Editing a minibinder against a DUF4176 domain-containing protein

The target was a DUF4176 domain-containing protein, represented by this sequence: MKDLLPIGSVVTLKEGTKRLMIIGRLQQNVRTKKVYDYAGCLWPEGYMDKDSCYVFDHEDIDCLYYIGLQDIEEFNFRFELDEMIKKTSQ

The starting binder had this sequence: SKAAKRARNKAVLKPLAENFAPQLKAFAKLSHKAGAYALKVFIRIVQNAPSYKDFSQKEIIELLKETAAGEVVKGITDEDIENYTWEEVQKELQ

Computed backbone of the complex, before any changes:
């Protein structure tokens, strides 16, 4: 299982000090087609519009402030994400 | 300083462990194996965050022992943490 953070996790990035909340995982940029580990919105503001959302990779994270809810359902989905990563890592 | 940054990072890590504790207890209620796997996931998540990668498994476990999940954590061995996969937990819980 990959160590992707669950949605609802709150982090800061190396390039900034503003906290972000993870709202999506394995997110594709529609223009470049690049797949990012995460999509996040500003914490605590939340999603306000598309200009308040950011995509980033795990390596961009500096600090972790909160791990989102993890239960059987989340772990099952995380396992599915790992399977998708394996399929795309040709 | 390096010591001051580590102390600040530990101070952030402690509330993170406290917030995880109910999740760990919920997994452990399902089974010992599920609890051990959830602990493994927490350790990996913390150690993969750049700010916390200097914290050992032992140090992370010691923080969790101070939380509401302390009794659960004390019952989980290093061998338990090393050995279980999510697939094994899924099969047990079906």
């Amino acid at each position: 299982m990959k160590d992707l953070l669950p949605i609802g996790s709150v982090v800061t990035l190396k390039e900034g000090t503003k906290r972000l909340m993870i709202i999506g995982r394995l997110q594709q940029n529609v223009r470049t087609k690049k797949v990012y580990d995460y999509a996040g919105c500003l914490w605590p503001e939340g999603y306000m519009d598309k200009d308040s959302c950011y995509v980033f990779d795990h390596e961009d994270i500096d600090c972790l402030y909160y791990i989102g809810l993890q239960d059987i359902e989340e772990f099952n989905f995380r396992f599915e994400l790992d399977e998708m990563i394996k399929k795309t890592s040709q | 300083s390096k010591a001051a940054k580590r102390a600040r990072n530990k101070a952030v890590l402690k509330p993170l462990a406290e917030n995880f504790a109910p999740q760990l207890k919920a997994f452990a209620k399902l089974s010992h194996k599920a609890g051990a796997y959830a602990l493994k996931v927490f350790i990996r998540i913390v150690q993969n965050a750049p700010s916390y990668k200097d914290f050992s498994q032992k140090e992370i476990i010691e923080l969790l022992k101070e939380t509401a999940a302390g009794e659960v954590v004390k019952g989980i061995t290093d061998e338990d943490i090393e050995n279980y996969t999510w697939e094994e937990v899924q099969k047990e819980l079906q």

Nothing was measured in a laboratory, and all structures and effects on binding are computed predictions.

Trial 1 made the edit Asn48Ser in the binder's second helix, and it came out ahead in the prediction. Asn48 had rested against target His58 and hydrogen-bonded to it through the backbone. Serine stayed in contact and made the bond with its side chain, which suggests that a small hydroxyl group suits this histidine. Although binder Pro50 lost touch with target Ile61, this variant became the current lead.

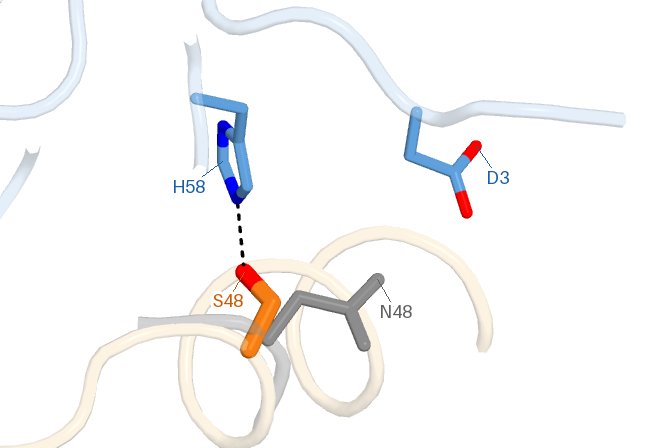
Asn48Ser beside target Asp3 and His58, with the old side chain in gray, the new one in orange and target residues in blue. In every panel, a dashed line is a polar contact in that particular model; some don't hold up in repeat predictions, and the text doesn't count them.

In trial 2, Val12Ile in the binder's first helix was predicted to bind far better. Valine had touched only target Tyr65, whereas isoleucine, one carbon larger, also reached Cys63. The extra nonpolar bulk probably fitted more closely against this target strand. The edit joined Ser48 in the current lead.

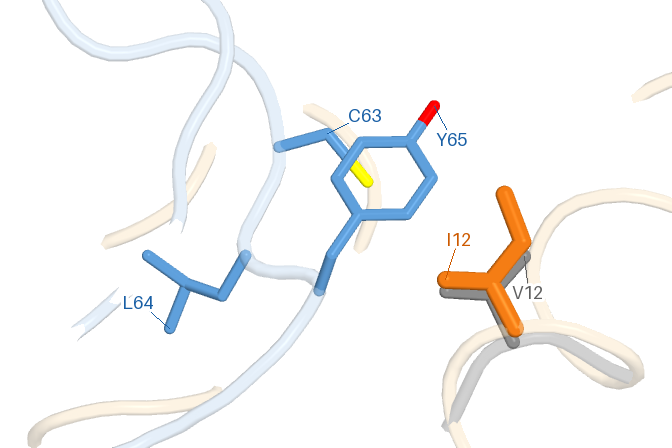
Val12Ile with target Cys63, Leu64 and Tyr65.

Trial 3 placed Ser51Val in a binder loop and was predicted to be harmless. Valine gave up serine's side-chain hydrogen bond to the backbone of target Asp62, but kept the bond between the two backbones and lay against Asp62 and Cys63. The hydroxyl seemed dispensable in this setting. Like every variant that merely drew level, this one was not carried forward.

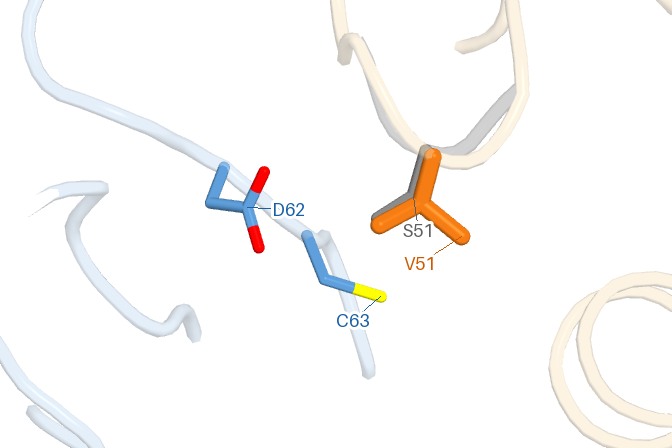
Ser51Val next to target Asp62 and Cys63.

Gln23Arg, in the binder's first helix, came out level in the prediction in trial 4. Glutamine had touched target Leu69 and hydrogen-bonded to the side chain and backbone of Gln70. Arginine bonded instead to the target backbone at Ile67 and Gly68, apparently an even exchange of polar contacts.

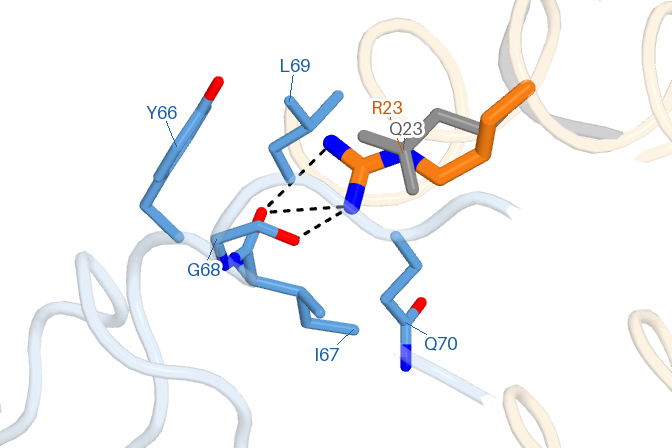
Gln23Arg along target residues Tyr66 to Gln70.

Trial 5 combined Val41Trp with Ser51Met, and the pair was predicted to bind worse. In the binder's second helix, Val41 had touched only target Phe75, while tryptophan spread across a patch that also included Asp3, Ile67, Gln70 and Arg78. Binder Gln23 lost its bond to the target Gln70 backbone, and Met51 made the same contacts as the earlier Val51. Crowding by the large ring is a plausible cause, though neither edit was tested alone. Both were dropped.

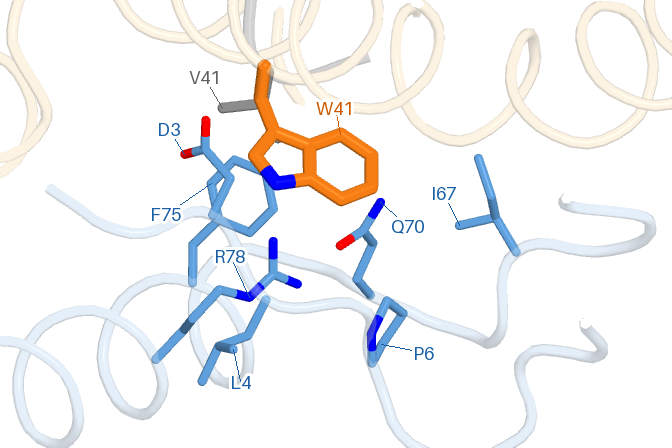
Val41Trp amid target residues including Asp3, Ile67, Gln70, Phe75 and Arg78.

In trial 6, Phe27His made little difference to predicted binding. This first-helix phenylalanine had lain against target Gln70, Asp71, Ile72 and Phe75. Histidine covered much the same surface and hydrogen-bonded to the Gln70 backbone, perhaps compensating for its smaller, more polar ring.

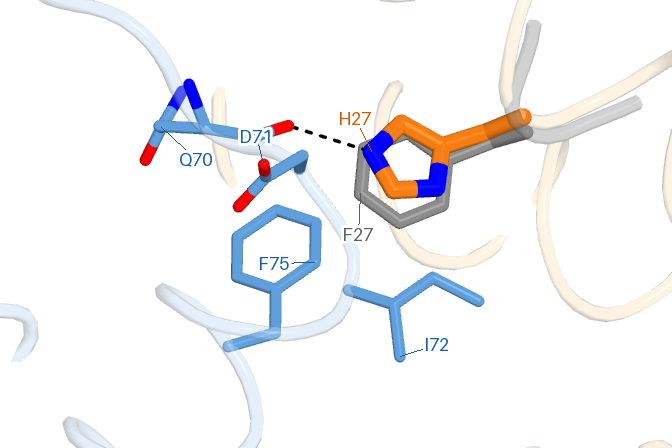
Phe27His facing target Gln70, Asp71, Ile72 and Phe75.

Trial 7 tested Tyr37Leu in the binder's second helix, an edit predicted to be harmless. Tyrosine had touched target Met1 and Phe75, and leucine kept only Phe75. Neither an aromatic ring nor the reach to Met1 appeared necessary.

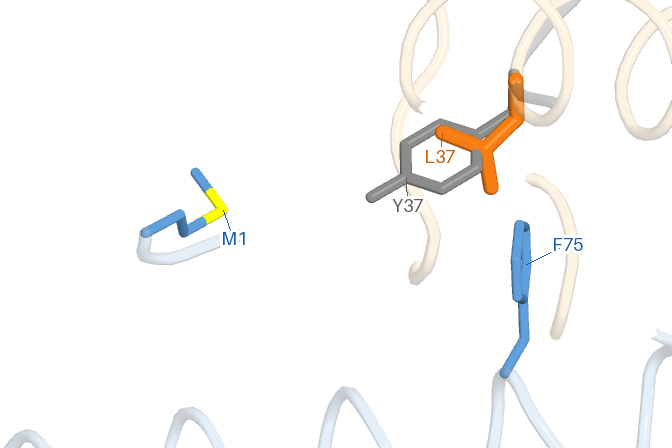
Tyr37Leu with target Met1 and Phe75.

Arg44Met, on the same helix, left the prediction about where it was in trial 8. Arginine had formed a salt bridge with target Asp3, which the uncharged methionine only grazed. The bridge seemed to add little, as often happens when water competes for charged groups.

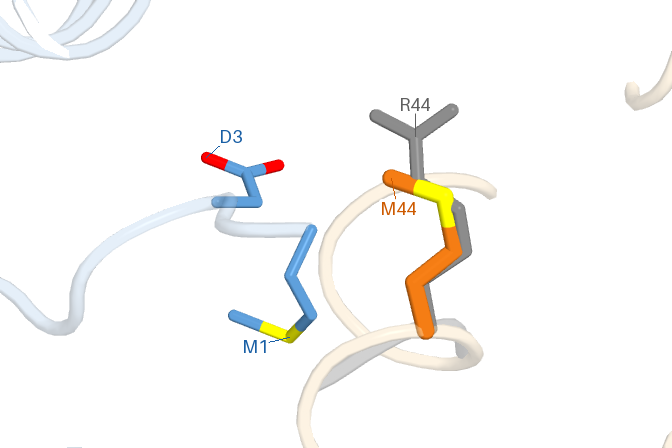
Arg44Met near target Met1 and Asp3.

Trial 9 paired Glu87Asp with Leu93His in the binder's sixth helix, and predicted binding was essentially unchanged. Glu87 had leaned on target Phe79 and Leu93 on target Ile72, while neither replacement held a lasting contact. Those interactions were probably peripheral.

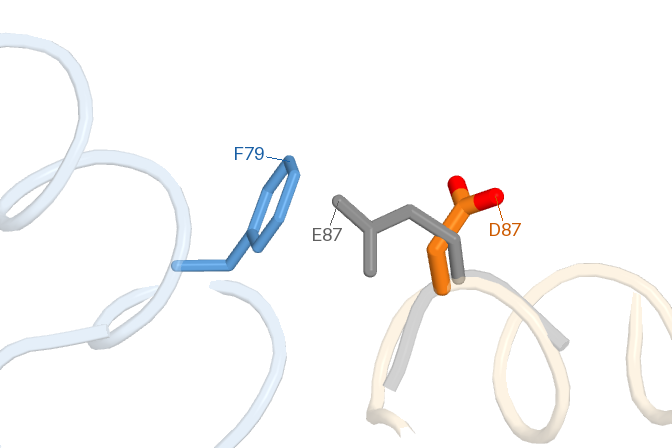
Glu87Asp and target Phe79.

In trial 10, Phe27Met came out even with the current lead in the prediction. Methionine lost the ring's contact with target Gln70 but still met Asp71, Ile72 and Phe75. Together with the histidine result, this suggested that several fairly large side chains can cover the patch.

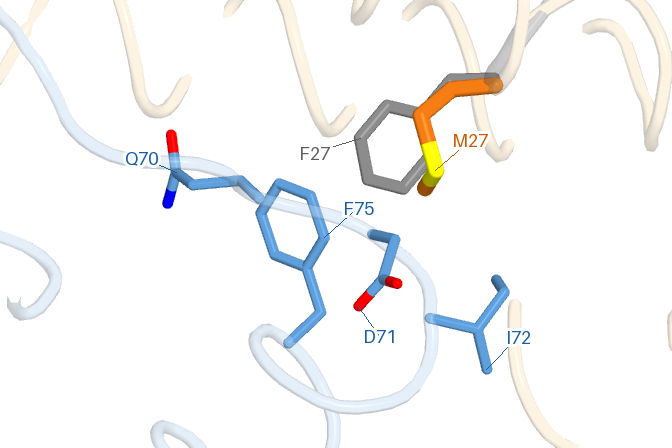
Phe27Met beside target Gln70, Asp71, Ile72 and Phe75.

Trial 11 introduced Leu16Pro and Arg44Pro, which came out far behind in the prediction and were discarded. Leu16 had spanned target Leu64 to Ile67, and proline no longer reached Ile67. Pro44 lost the salt bridge to target Asp3, a loss tolerated with methionine. Both positions lie in binder helices, where proline cannot donate the usual backbone hydrogen bond, so helix strain is a likely explanation, although each edit's share is unknown.

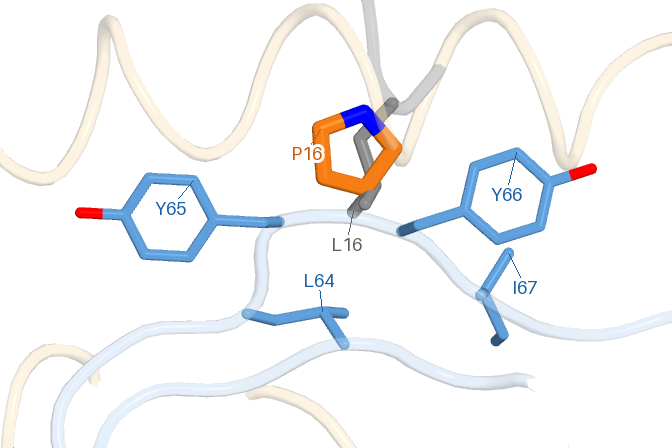
Leu16Pro along target Leu64, Tyr65, Tyr66 and Ile67.

Gln23Asn and Ser51Asn were together predicted to be harmless in trial 12. The shorter Asn23 lost glutamine's hydrogen bonds to target Gln70 and only brushed that loop. Asn51 preserved the backbone pairing with target Asp62, while its side chain bonded to the target backbone at Leu64 instead of Asp62. The effects may have been small, or may have cancelled.

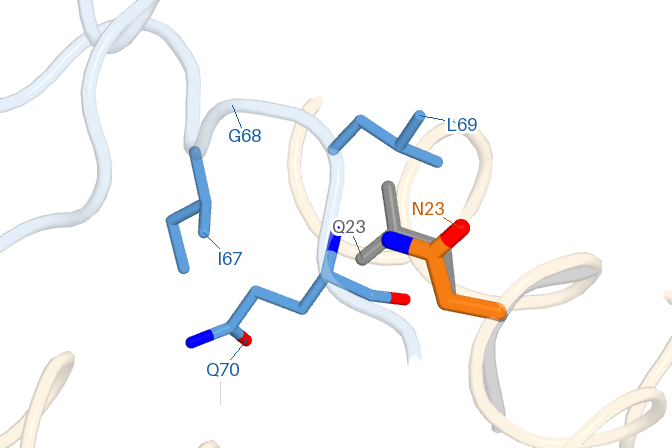
Gln23Asn near target Ile67, Gly68, Leu69 and Gln70.

Trial 13 made the loop edit Pro50Leu, with no clear change in predicted binding. Proline had touched target Asp62. Leucine did too, adding a backbone hydrogen bond to it and a contact with target Lys14. The contacts do not explain why these additions brought no gain.

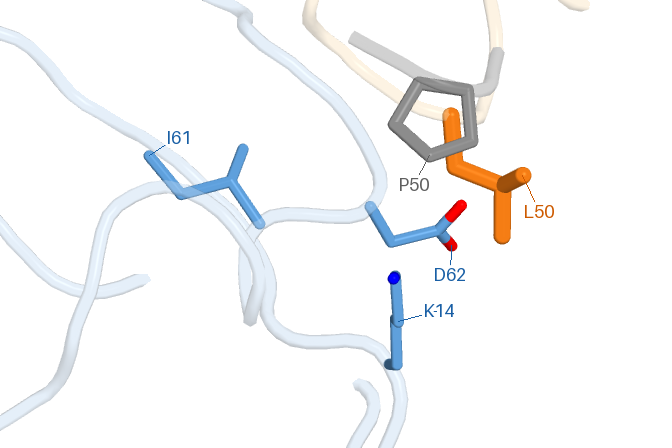
Pro50Leu with target Lys14, Ile61 and Asp62.

In trial 14, Phe20Glu with Arg44Tyr was predicted to be harmful, and neither was kept. Phe20, in the binder's first helix, had scarcely reached target Gln70. Glutamate hydrogen-bonded to that residue, while binder Gln23 lost its bond to the same side chain. Tyr44 touched target Asp3 without a salt bridge. Both edits made the binder more negative near acidic target residues, which may have been unfavorable, but their effects were not separated.

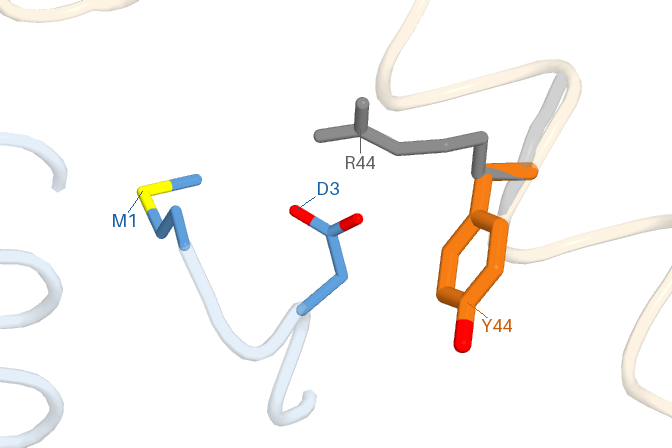
Arg44Tyr beside target Met1 and Asp3.

Ile12Glu came out behind in the prediction in trial 15. Isoleucine's contacts with target Cys63 and Tyr65 disappeared, glutamate found no stable partner, and nearby binder Leu16 lost target Ile67. As in trial 2, the strand seemed to prefer a nonpolar side chain with enough reach. The current lead kept Ile12.

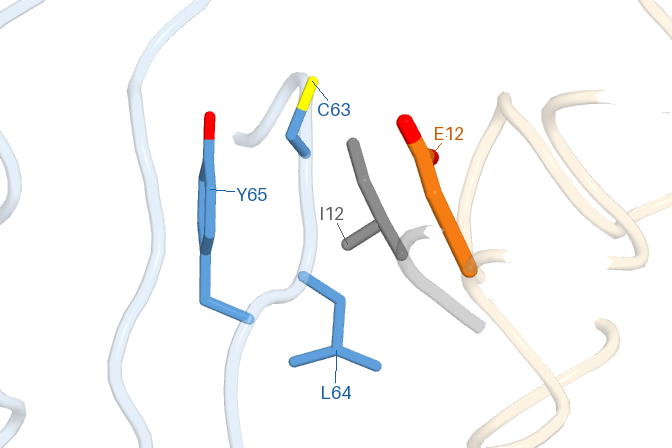
Ile12Glu opposite target Cys63, Leu64 and Tyr65.

Trial 16 combined Ile45Val with Ala49Met and was predicted to bind better. In the binder's second helix, Ile45 had pressed against target Leu5 and Ile67, whereas valine only skimmed the surface. In the following loop, Ala49 had touched target Leu64, and methionine extended to Ile61 as well. Binder Asn19 also gained a hydrogen bond to the target Ile67 backbone. Shifting nonpolar bulk from helix to loop may have improved the fit, but neither edit can take the credit alone. Both entered the current lead.

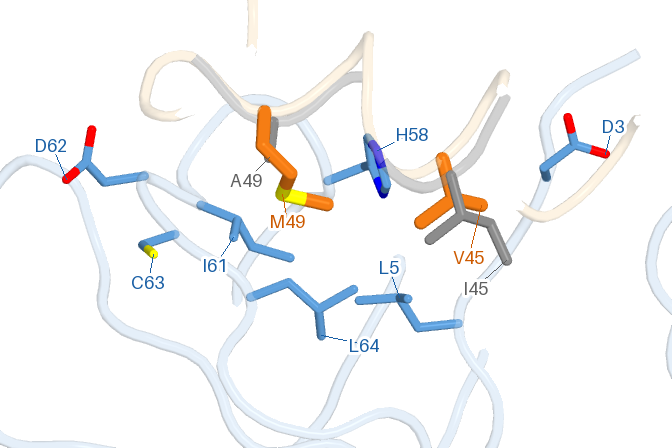
Ile45Val and Ala49Met among target residues including Leu5, Ile61 and Leu64.

In trial 17, Tyr52Ala with Leu93His was predicted to be harmful, so the pair was set aside. The loop tyrosine had rested on target Cys63 and Leu64 and hydrogen-bonded to the Leu64 backbone, all of which alanine lost. His93 still touched target Ile72. Since Leu93His had been tolerated in trial 9, the missing tyrosine is the likelier cause, though that comparison involved a different background.

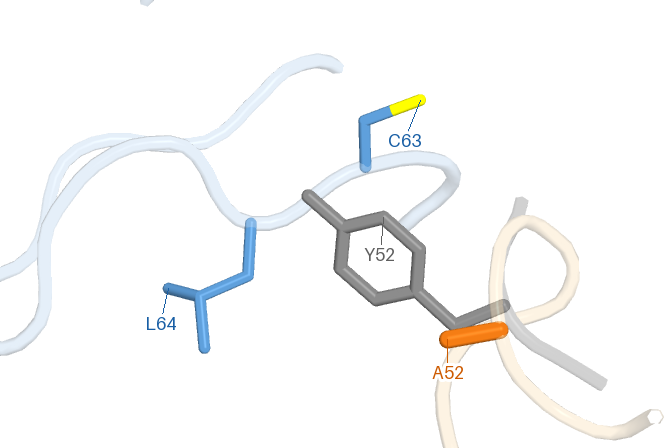
Tyr52Ala next to target Cys63 and Leu64.

Trial 18 tested Ser51Asn alone, and it came out behind in the prediction. Serine had touched target Cys63 and hydrogen-bonded to both the backbone and side chain of Asp62. Asparagine made only glancing contact with either, losing even the backbone pairing it had held in trial 12. The loop may have become less accommodating after the edits at positions 45 and 49, although the earlier trial also included Gln23Asn. Ser51 stayed.

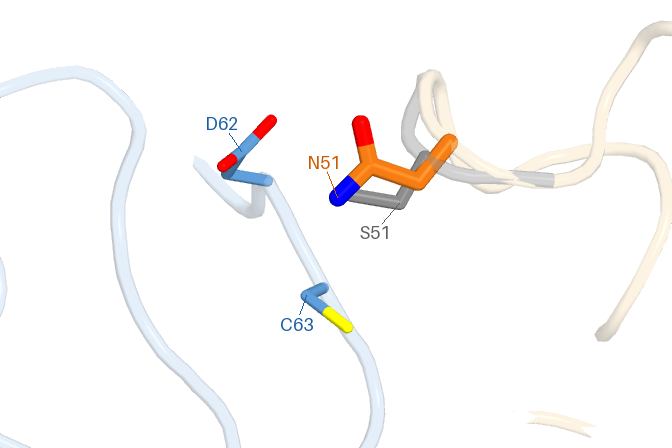
Ser51Asn with target Asp62 and Cys63.

The best design overall came from trial 16 and carried Val12Ile, Ile45Val, Asn48Ser and Ala49Met. It was predicted to bind far better than the start, with a confidently modelled interface.

Its sequence was: SKAAKRARNKAILKPLAENFAPQLKAFAKLSHKAGAYALKVFIRVVQSMPSYKDFSQKEIIELLKETAAGEVVKGITDEDIENYTWEEVQKELQ

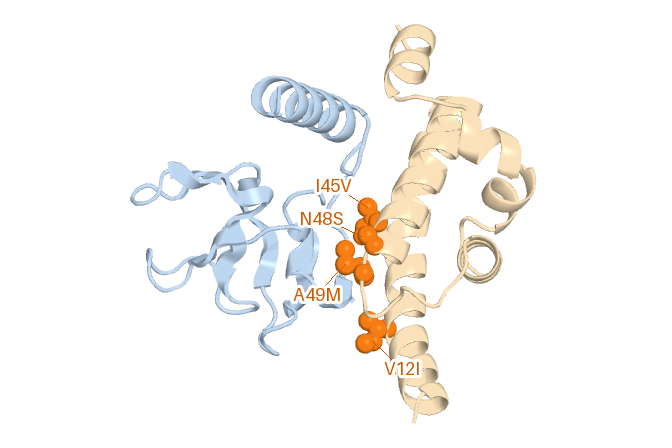
The whole final complex, with the target in pale blue, the binder in pale orange and side chains that differ from the start as orange spheres.

Against this target, the predictions favor close nonpolar coverage of the stretch from Ile61 to Ile67. The clearest preference is at binder position 12, where isoleucine against target Cys63 and Tyr65 surpassed both valine and glutamate. Binder Leu16 continues that surface, and the pairing of a smaller Val45 with a long Met49 extends it to target Ile61. They also favor small hydroxyl side chains at binder positions 48 and 51, bonding to target His58 and Asp62 respectively, and probably a tyrosine at 52 that both covers the strand and bonds to its backbone.

Binder Phe27, Tyr37 and Trp86 help cover a second patch around target Ile72, Phe75 and Phe79. Positions 27 and 37 accepted other sizeable side chains, while Trp86 was never varied. The polar contacts of binder Gln23 and Arg44 appeared replaceable.

The predictions argue against a negative charge at binder position 12 and, in the final background, asparagine at 51. With less certainty about the individual edits, they also discourage proline in the contacting helices, tryptophan at 41, alanine at 52, and glutamate at 20 combined with tyrosine at 44. They favor side chains sized to the available space, since added contacts did not reliably improve predicted binding.